Sequence changes in a minibinder directed at a Flavobacterium PIN family protein

The target is a putative toxin-antitoxin system toxin component, PIN family, from Flavobacterium sp., possibly a single domain of it.

Target sequence: MQNLIMQRSSYVLDTNIWISAIISNSFYDLAKIILDHNLKIFICPEMILELEDVLKRSKFKKYLKNTIPFYISEIQKICILEFSETKYNEAPDKDDNYLYDICIETKSILVTGDKLLLTYISNPLVITISRNDFFKLISRL

Starting binder sequence: MDKRIMQAWLNEPDFREAAHIVKERGARRGDRAALREARRGLRRALEALARRLRLSPEEIDELVDEALEYLVRRAQ

Structure prediction before any mutation:
């Protein structure tokens, strides 16, 4: 059941998952997992813009092994670009609406380490799993 | 909107700067001069790609208008 669900499901990775992989020098490890398992990962323009905005912060500069344009380009090659035309306003924090909107639009599972998103039970429109549960499920493929 | 065009366009620094201008000045503050500045940036970014993407001037105008509308809607 879980292996079949993982293979047929699509995902949105919280932008912090990408940032964490970049600053911890595990970007290629994440990319390889996605490509080797043919995972369907959606990304929207807002996520690309947020990634650039965060990575430009001075506190991250010393951790970047490649340029920001490099990471943006590679993420777009790994992921499937989609647009959300509708604003659903369903996230527990309005700053997370861009994640919820693309998840609802693409019927994707949200992968995140954010405890607020993981425990938000009043909005069943977006199935949310932890970062650790996501990687644990993939390790069994 | 054509996803292959947007994918190339998102890689252009002028596109991302225009998007920032829309979010922080155009939509948030209702700054019409900022929206005109953003439109010019969007156009510059797409014109840099026009030969590769085989875009006519008319197609460029339409795509710039569509992208600006999208960015304003998402910033609100």
């Amino acid at each position: 059941m879980q292996n079949l669900i993982m293979q047929r499901s699509s995902y949105v990775l919280d932008t912090n998952i990408w940032i964490s992989a970049i600053i911890s020098n595990s970007f290629y490890d994440l990319a390889k997992i996605i490509l080797d398992h043919n995972l369907k990962i959606f990304i929207c323009p807002e996520m690309i813009l947020e990634l650039e905005d965060v990575l430009k912060r001075s506190k991250f500069k010393k951790y970047l092994k490649n340029t920001i344009p490099f990471y943006i380009s590679e993420i777009q090659k790994i992921c499937i670009l989609e647009f959300s035309e509708t604003k659903y306003n369903e996230a527990p924090d309005k700053d997370d609406n861009y994640l919820y909107d693309i998840c609802i639009e693409t019927k994707s599972i949200l992968v995140t380490g954010d405890k607020l998103l993981l425990t938000y039970i009043s909005n069943p429109l977006v199935i949310t799993i932890s970062r650790n549960d996501f990687f644990k499920l993939i390790s069994r493929l | 909107m054509d996803k292959r065009i947007m994918q190339a366009w998102l890689n252009e620094p002028d596109f991302r700067e225009a998007a920032h201008i829309v979010k922080e000045r155009g939509a948030r503050r209702g700054d019409r001069a900022a929206l005109r500045e953003a439109r010019r940036g969007l156009r510059r970014a797409l014109e840099a790609l026009a030969r590769r993407l085989r875009l006519s001037p008319e197609e460029i105008d339409e795509l710039v208008d569509e992208a600006l509308e999208y960015l304003v809607r998402r910033a609100q």

All structures, and all judgments of whether a mutation helps, harms or preserves binding, are computed rather than measured.

Trial 1. Once Lys3→Pro and Arg73→Glu are made, the binder is predicted to grip the target far more loosely than the reference (the best design so far, here the starting binder). In the reference, Lys3 in helix 1 forms a salt bridge with target Glu82, and Arg73 in helix 4 forms one with target Glu85. The variant cannot be placed reliably. Plausibly, proline loses its charge partner and strains the helix, while glutamate turns attraction into repulsion.

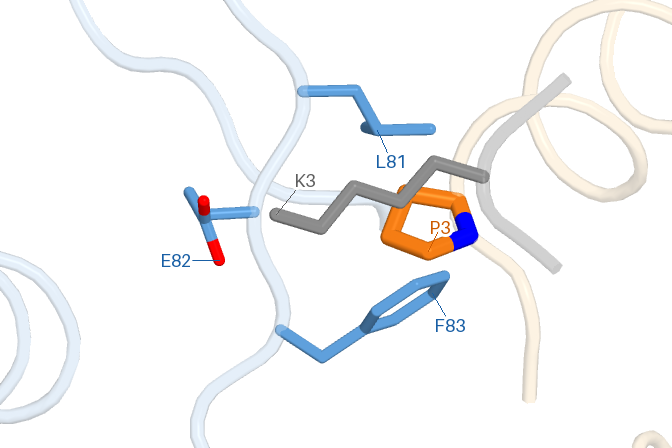
Lys3→Pro near target Leu81, Glu82 and Phe83, overlaid on the reference pose, with the old side chain gray, the new one orange and target residues blue. Throughout, dashed lines are the polar contacts of just the one model drawn; some don't hold up in repeat predictions, and the text doesn't count them.

Trial 2. With the reference as the baseline, Leu10→Trp and Arg16→His sharply lower predicted affinity. Leu10, in helix 1, rests against target Pro45, Ile48, Gln76 and Leu81. Arg16, in helix 2, lies along target Leu49 and Ile72 and pairs with Glu52. No dependable binding mode emerges. Tryptophan may be too bulky for the leucine site, and histidine lacks arginine's reach and steady charge.

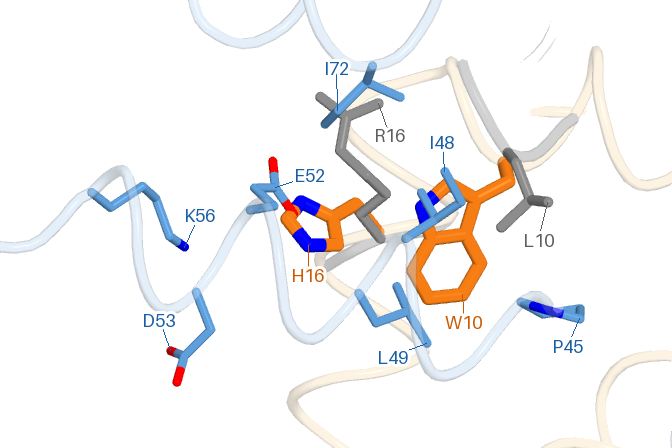
Leu10→Trp and Arg16→His overlaid on the reference pose, near target Pro45, Ile48, Leu49, Glu52 and Ile72.

Trial 3. In terms of binding, Met6→Phe, Leu10→Arg and Asn11→Thr presumably make the binder far inferior to the reference. In helix 1, Met6 touches target Leu81 and Phe83, and Asn11 hydrogen-bonds to target Gln76. The variant's position is uncertain. Burying a charge in the largely nonpolar site of Leu10 is a likely cost, although the other mutations may contribute.

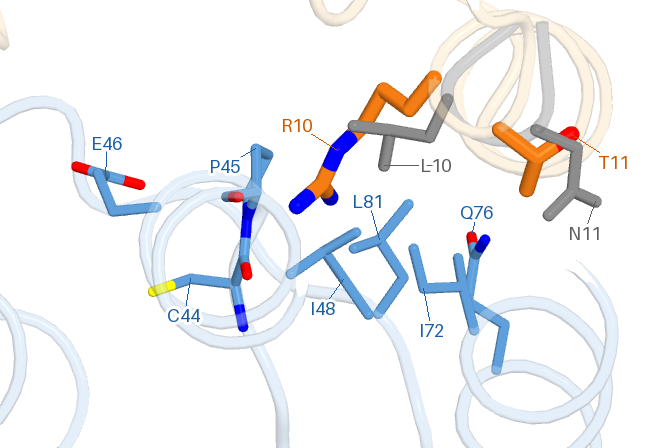
Leu10→Arg and Asn11→Thr overlaid on the reference pose, near target Pro45, Ile48, Gln76 and Leu81.

Trial 4. As long as Gln7→Asn, Asn11→Gln and Pro13→Gln are included, the binder is expected to outbind the reference. Gln7, in helix 1, hydrogen-bonds to the backbone of target Gln76. The shorter Asn7 bonds to that residue through both its side chain and its own backbone, and still touches target Leu81. Gln11 gives up the bond made by Asn11 and only grazes target Ser73 and Gln76, while position 13 stays off the interface. Binder His20 gains a hydrogen bond to target Glu52, whereas Leu10 loses contact with target Gln76 and Arg73 loses its bond to the target Glu85 backbone. A better polar fit may explain the gain, but no mutation is isolated. This variant becomes the reference.

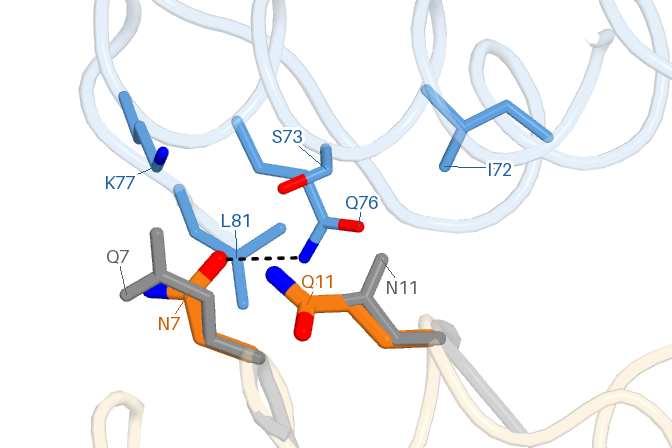
Gln7→Asn and Asn11→Gln beside target Ser73, Gln76 and Leu81.

Trial 5. Once Lys3→Phe, Gln11→Gly and His20→Asn are made, the modelled grip is much looser than that of the reference, with no well-defined complex. Phenylalanine cannot replace the salt bridge to target Glu82, and glycine tends to destabilize helices. Asparagine may not reproduce the fit of His20, in helix 2, against target Leu49, Glu52 and Asp53.

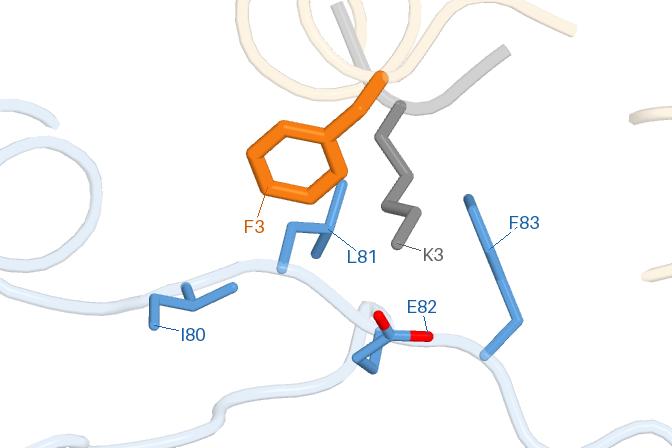
Lys3→Phe overlaid on the reference pose, near target Leu81, Glu82 and Phe83.

Trial 6. Relative to the reference, Met1→Arg, Leu10→Phe and Lys23→Leu lower predicted affinity. Arg1 loses the contact of the N-terminal methionine with target Phe83, and position 23 merely brushes target Leu49 instead of Glu50. Phe10 keeps the leucine's partners and also reaches target Leu49, Gln76 and Phe83. However, binder Met6 leaves target Leu81, Asn7 loses its backbone bond to target Gln76, and Glu24 approaches the like-charged target Asp53. The larger ring may displace helix 1, so wider contact need not mean a better fit.

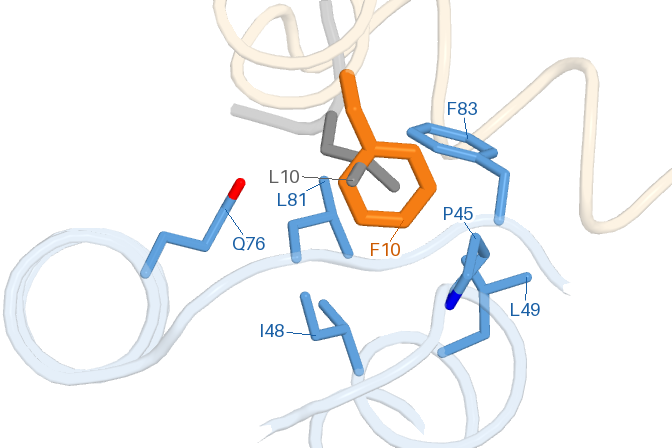
Leu10→Phe among target Pro45, Ile48, Leu49, Gln76, Leu81 and Phe83.

Trial 7. For target binding, Trp9→Leu and Ser56→Thr presumably leave the binder on par with the reference. Neither position, in helix 1 and a loop respectively, touches the target steadily before or after. Gains elsewhere, such as a bond from binder Gln11 to target Gln76, appear to offset losses, such as the bond from binder His20 to target Glu52. The reference is retained.

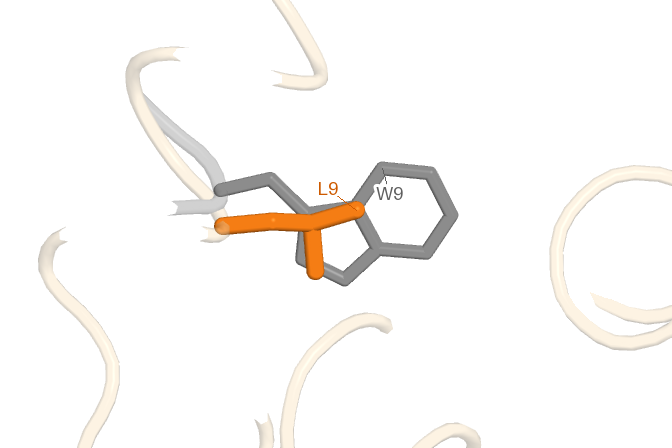
Trp9→Leu, with no target residue close enough to be drawn.

Trial 8. With Met1→Ile and Leu10→Glu included, the binder is expected to underperform the reference by a wide margin. Met1 normally touches target Phe83, and Leu10 sits against target Pro45, Ile48 and Leu81. The variant finds no convincing placement. As with arginine in trial 3, a charge at position 10 probably suits these nonpolar neighbors poorly.

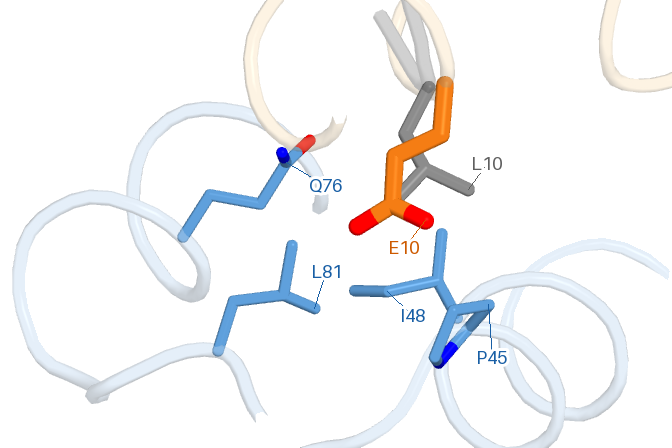
Leu10→Glu overlaid on the reference pose, near target Pro45, Ile48, Gln76 and Leu81.

Trial 9. Once Lys3→Arg and Arg73→Gln are made, the binder is predicted to hold the target more loosely than the reference does. Arg3 preserves the salt bridge to target Glu82 and the contact with Phe83. Gln73 hydrogen-bonds to the backbone of target Glu85, but loses the salt bridge to that residue and the backbone-mediated bond to target Lys87. The missing charge at position 73 is the likelier cause.

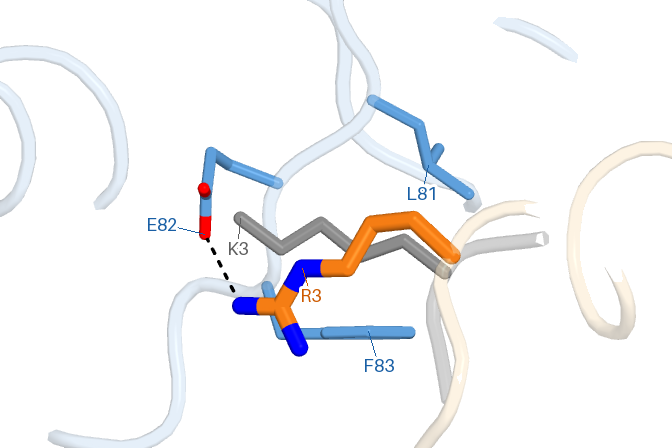
Lys3→Arg beside target Leu81, Glu82 and Phe83.

Trial 10. Against the reference baseline, Leu71→Thr and Arg74→Asn greatly reduce computed affinity. Both lie in helix 4. Leu71 only skims target Leu49, whereas Arg74 forms salt bridges with target Glu46 and Asp101 and bonds to the backbone of target Thr86. The variant has no trustworthy docked structure, probably because a short, neutral asparagine cannot span this acidic site.

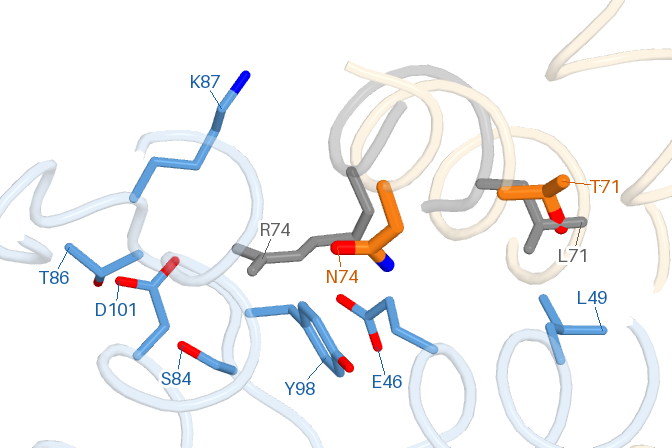
Arg74→Asn and Leu71→Thr overlaid on the reference pose, near target Glu46, Leu49, Thr86 and Asp101.

Trial 11. In binding terms, Asp65→Glu and Leu68→Phe presumably make the binder superior to the reference. Neither helix 4 position contacts the target steadily, before or after, although binder Tyr70 now leans against target Glu46. Glutamate favors helices more than aspartate does, so a steadier helix is conceivable, but the contacts explain little. Both mutations are carried into the new reference.

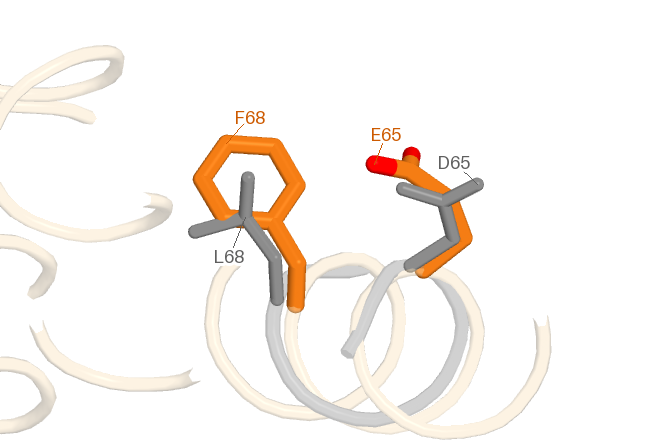
Asp65→Glu and Leu68→Phe, with no target residue near enough to be shown.

Trial 12. As long as Ile21→Leu and Glu69→Ala are present, the binder is expected to underperform the reference. These positions, in helices 2 and 4, remain off the interface, but binder Tyr70 no longer leans against target Glu46. This reverses the change in trial 11 and suggests an indirect effect on helix 4, without establishing one. The reference stands.

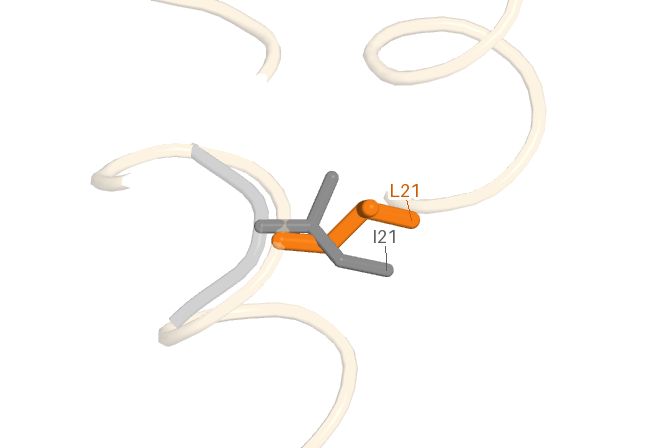
Ile21→Leu, with no target residue within drawing distance.

Trial 13. Once Lys3→His, Asn7→Thr and Arg74→Glu are made, the predicted grip is far weaker than that of the reference, and the binding mode is unresolved. Histidine is a poor salt-bridge partner for target Glu82, and threonine lacks the amide that bonds to target Gln76. Glu74 would face target Glu46 and Asp101, probably replacing attraction with repulsion.

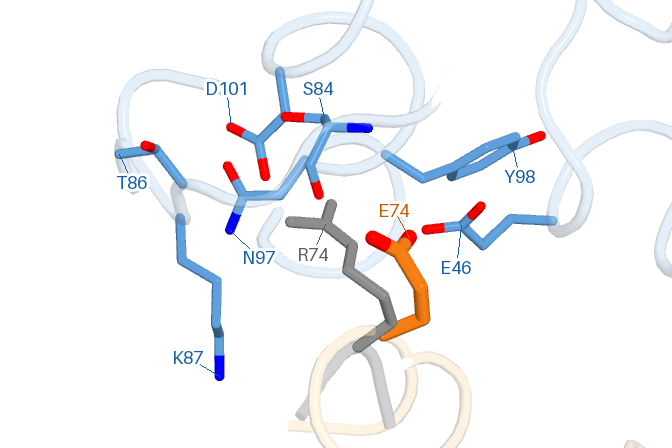
Arg74→Glu overlaid on the reference pose, near target Glu46, Ser84, Thr86 and Asp101.

Trial 14. Compared with the reference, Asn7→Asp, Ala8→Lys and Gln11→Asn steeply lower modelled affinity. Ala8 has no steady target contact and Gln11 only marginal ones, whereas Asn7 engages target Gln76 and Leu81. The variant cannot be docked with confidence. Aspartate resembles asparagine in shape, but its charge and inability to donate a side-chain hydrogen bond may be unsuitable here.

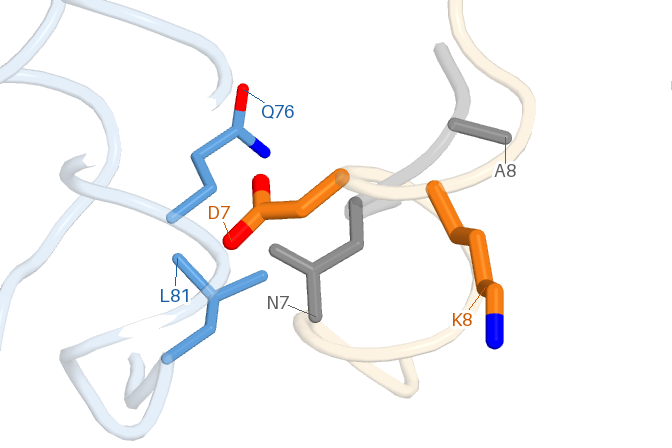
Ala8→Lys and Asn7→Asp overlaid on the reference pose, near target Gln76 and Leu81.

Trial 15. As regards binding, Lys3→Pro and Arg74→Val presumably leave the binder much inferior to the reference. Pro3 loses the salt bridge to target Glu82 and just grazes Leu81. Val74 still touches target Glu46, but forfeits the salt bridges to Glu46 and Asp101 and the bonds to the Ser84 and Thr86 backbone. Binder Arg73 also parts from its charge partner, target Glu85. Nonpolar contact apparently cannot replace this network.

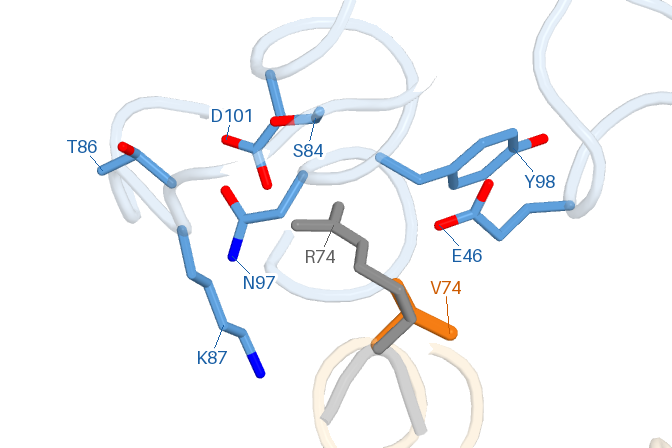
Arg74→Val near target Glu46, Ser84, Thr86 and Asp101.

Trial 16. With Ser56→Thr and Leu63→Gln included, the binder is expected to outbind the reference. Neither the loop position 56 nor position 63 in helix 4 touches the target steadily, and the contacts offer no explanation. Ser56→Thr was part of a neutral pair in trial 7, but the different background prevents crediting Leu63→Gln alone. Both enter the reference.

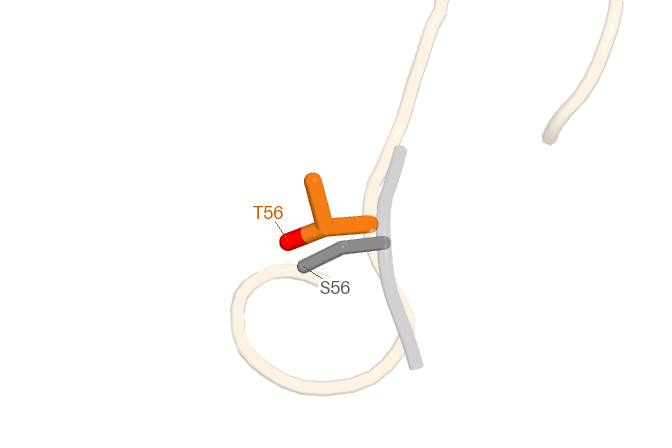
Ser56→Thr, with no target residue close enough to appear.

Trial 17. Once Met1→Phe, Arg73→Tyr and Gln76→Glu are made in the binder, it is predicted to grip far more loosely than the reference. Phe1 keeps contact with target Phe83, and the C-terminal Glu76 keeps its backbone bond to target Lys87. Tyr73 rests against and bonds to target Lys87 but abandons Glu85. Binder Lys3 also slips from target Phe83, and Tyr70 from target Pro45. As in trials 1 and 9, losing the positive charge at position 73 is a plausible contributor.

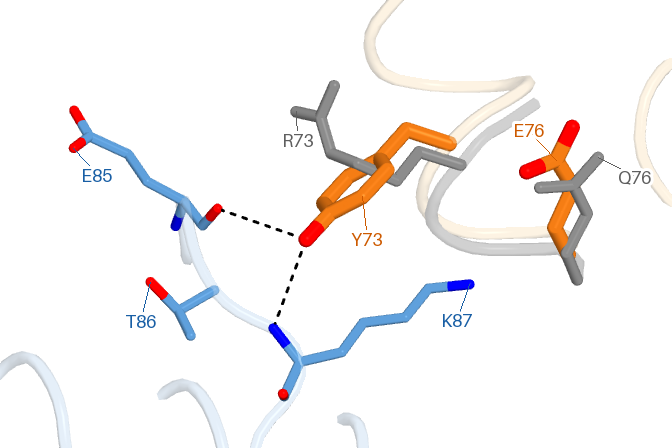
Binder Arg73→Tyr and Gln76→Glu beside target Glu85, Thr86 and Lys87.

Trial 18. Taking the reference as the baseline, Asp2→Phe and Ala19→Glu strongly lower predicted affinity. Asp2, near the N-terminus, scarcely meets target Phe83, while Ala19 in helix 2 sits against target Leu49. No credible complex results. Glutamate may crowd that leucine and bring negative charge near target Glu46.

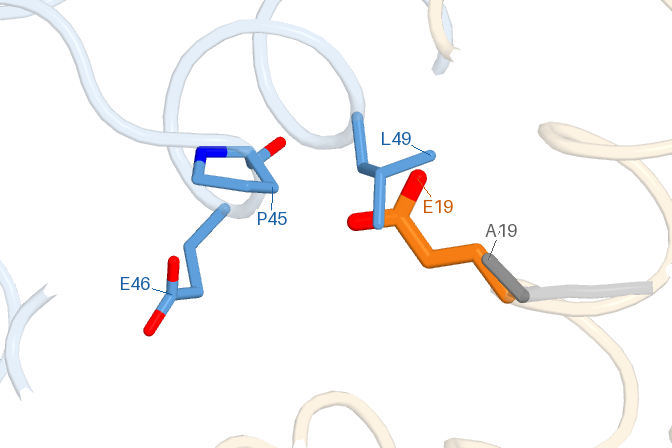
Ala19→Glu overlaid on the reference pose, near target Pro45, Glu46 and Leu49.

The best design is that of trial 16, which has a confidently modelled interface and is predicted to bind far better than the starting binder. It carries Gln7→Asn, Asn11→Gln, Pro13→Gln, Ser56→Thr, Leu63→Gln, Asp65→Glu and Leu68→Phe.

Final binder sequence: MDKRIMNAWLQEQDFREAAHIVKERGARRGDRAALREARRGLRRALEALARRLRLTPEEIDEQVEEAFEYLVRRAQ

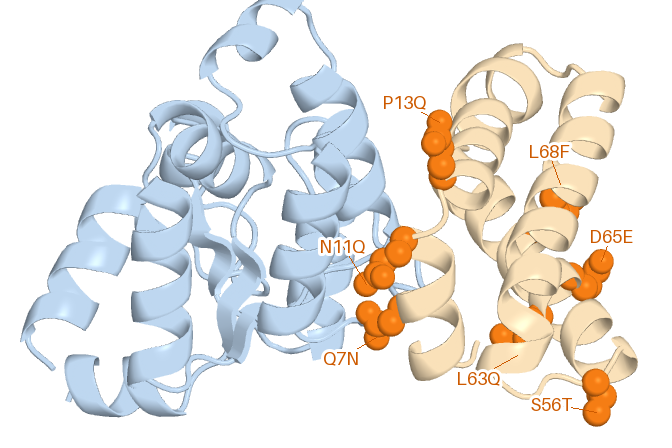
The final complex, with the target pale blue, the binder pale orange and side chains that differ from the start as orange spheres.

The predictions favor a binder that covers the target's nonpolar patch and meets the surrounding acids with positive charge. Binder Met6, Leu10 and Ala19 supply modestly sized nonpolar side chains for target Pro45, Ile48, Leu49, Leu81 and Phe83, supported by Tyr70, which also hydrogen-bonds to target Glu46. Long basic side chains are favored at binder positions 3, 16, 73 and 74, facing target Glu82, Glu52, Glu85 and the Glu46/Asp101 pair respectively. A short neutral amide at position 7 suits target Gln76. Because mutations were tested in groups, these preferences are inferences, and positions off the interface can also matter. The predictions disfavor charged or aromatic residues at position 10, acids at positions 7 and 19, and loss of any of these basic side chains.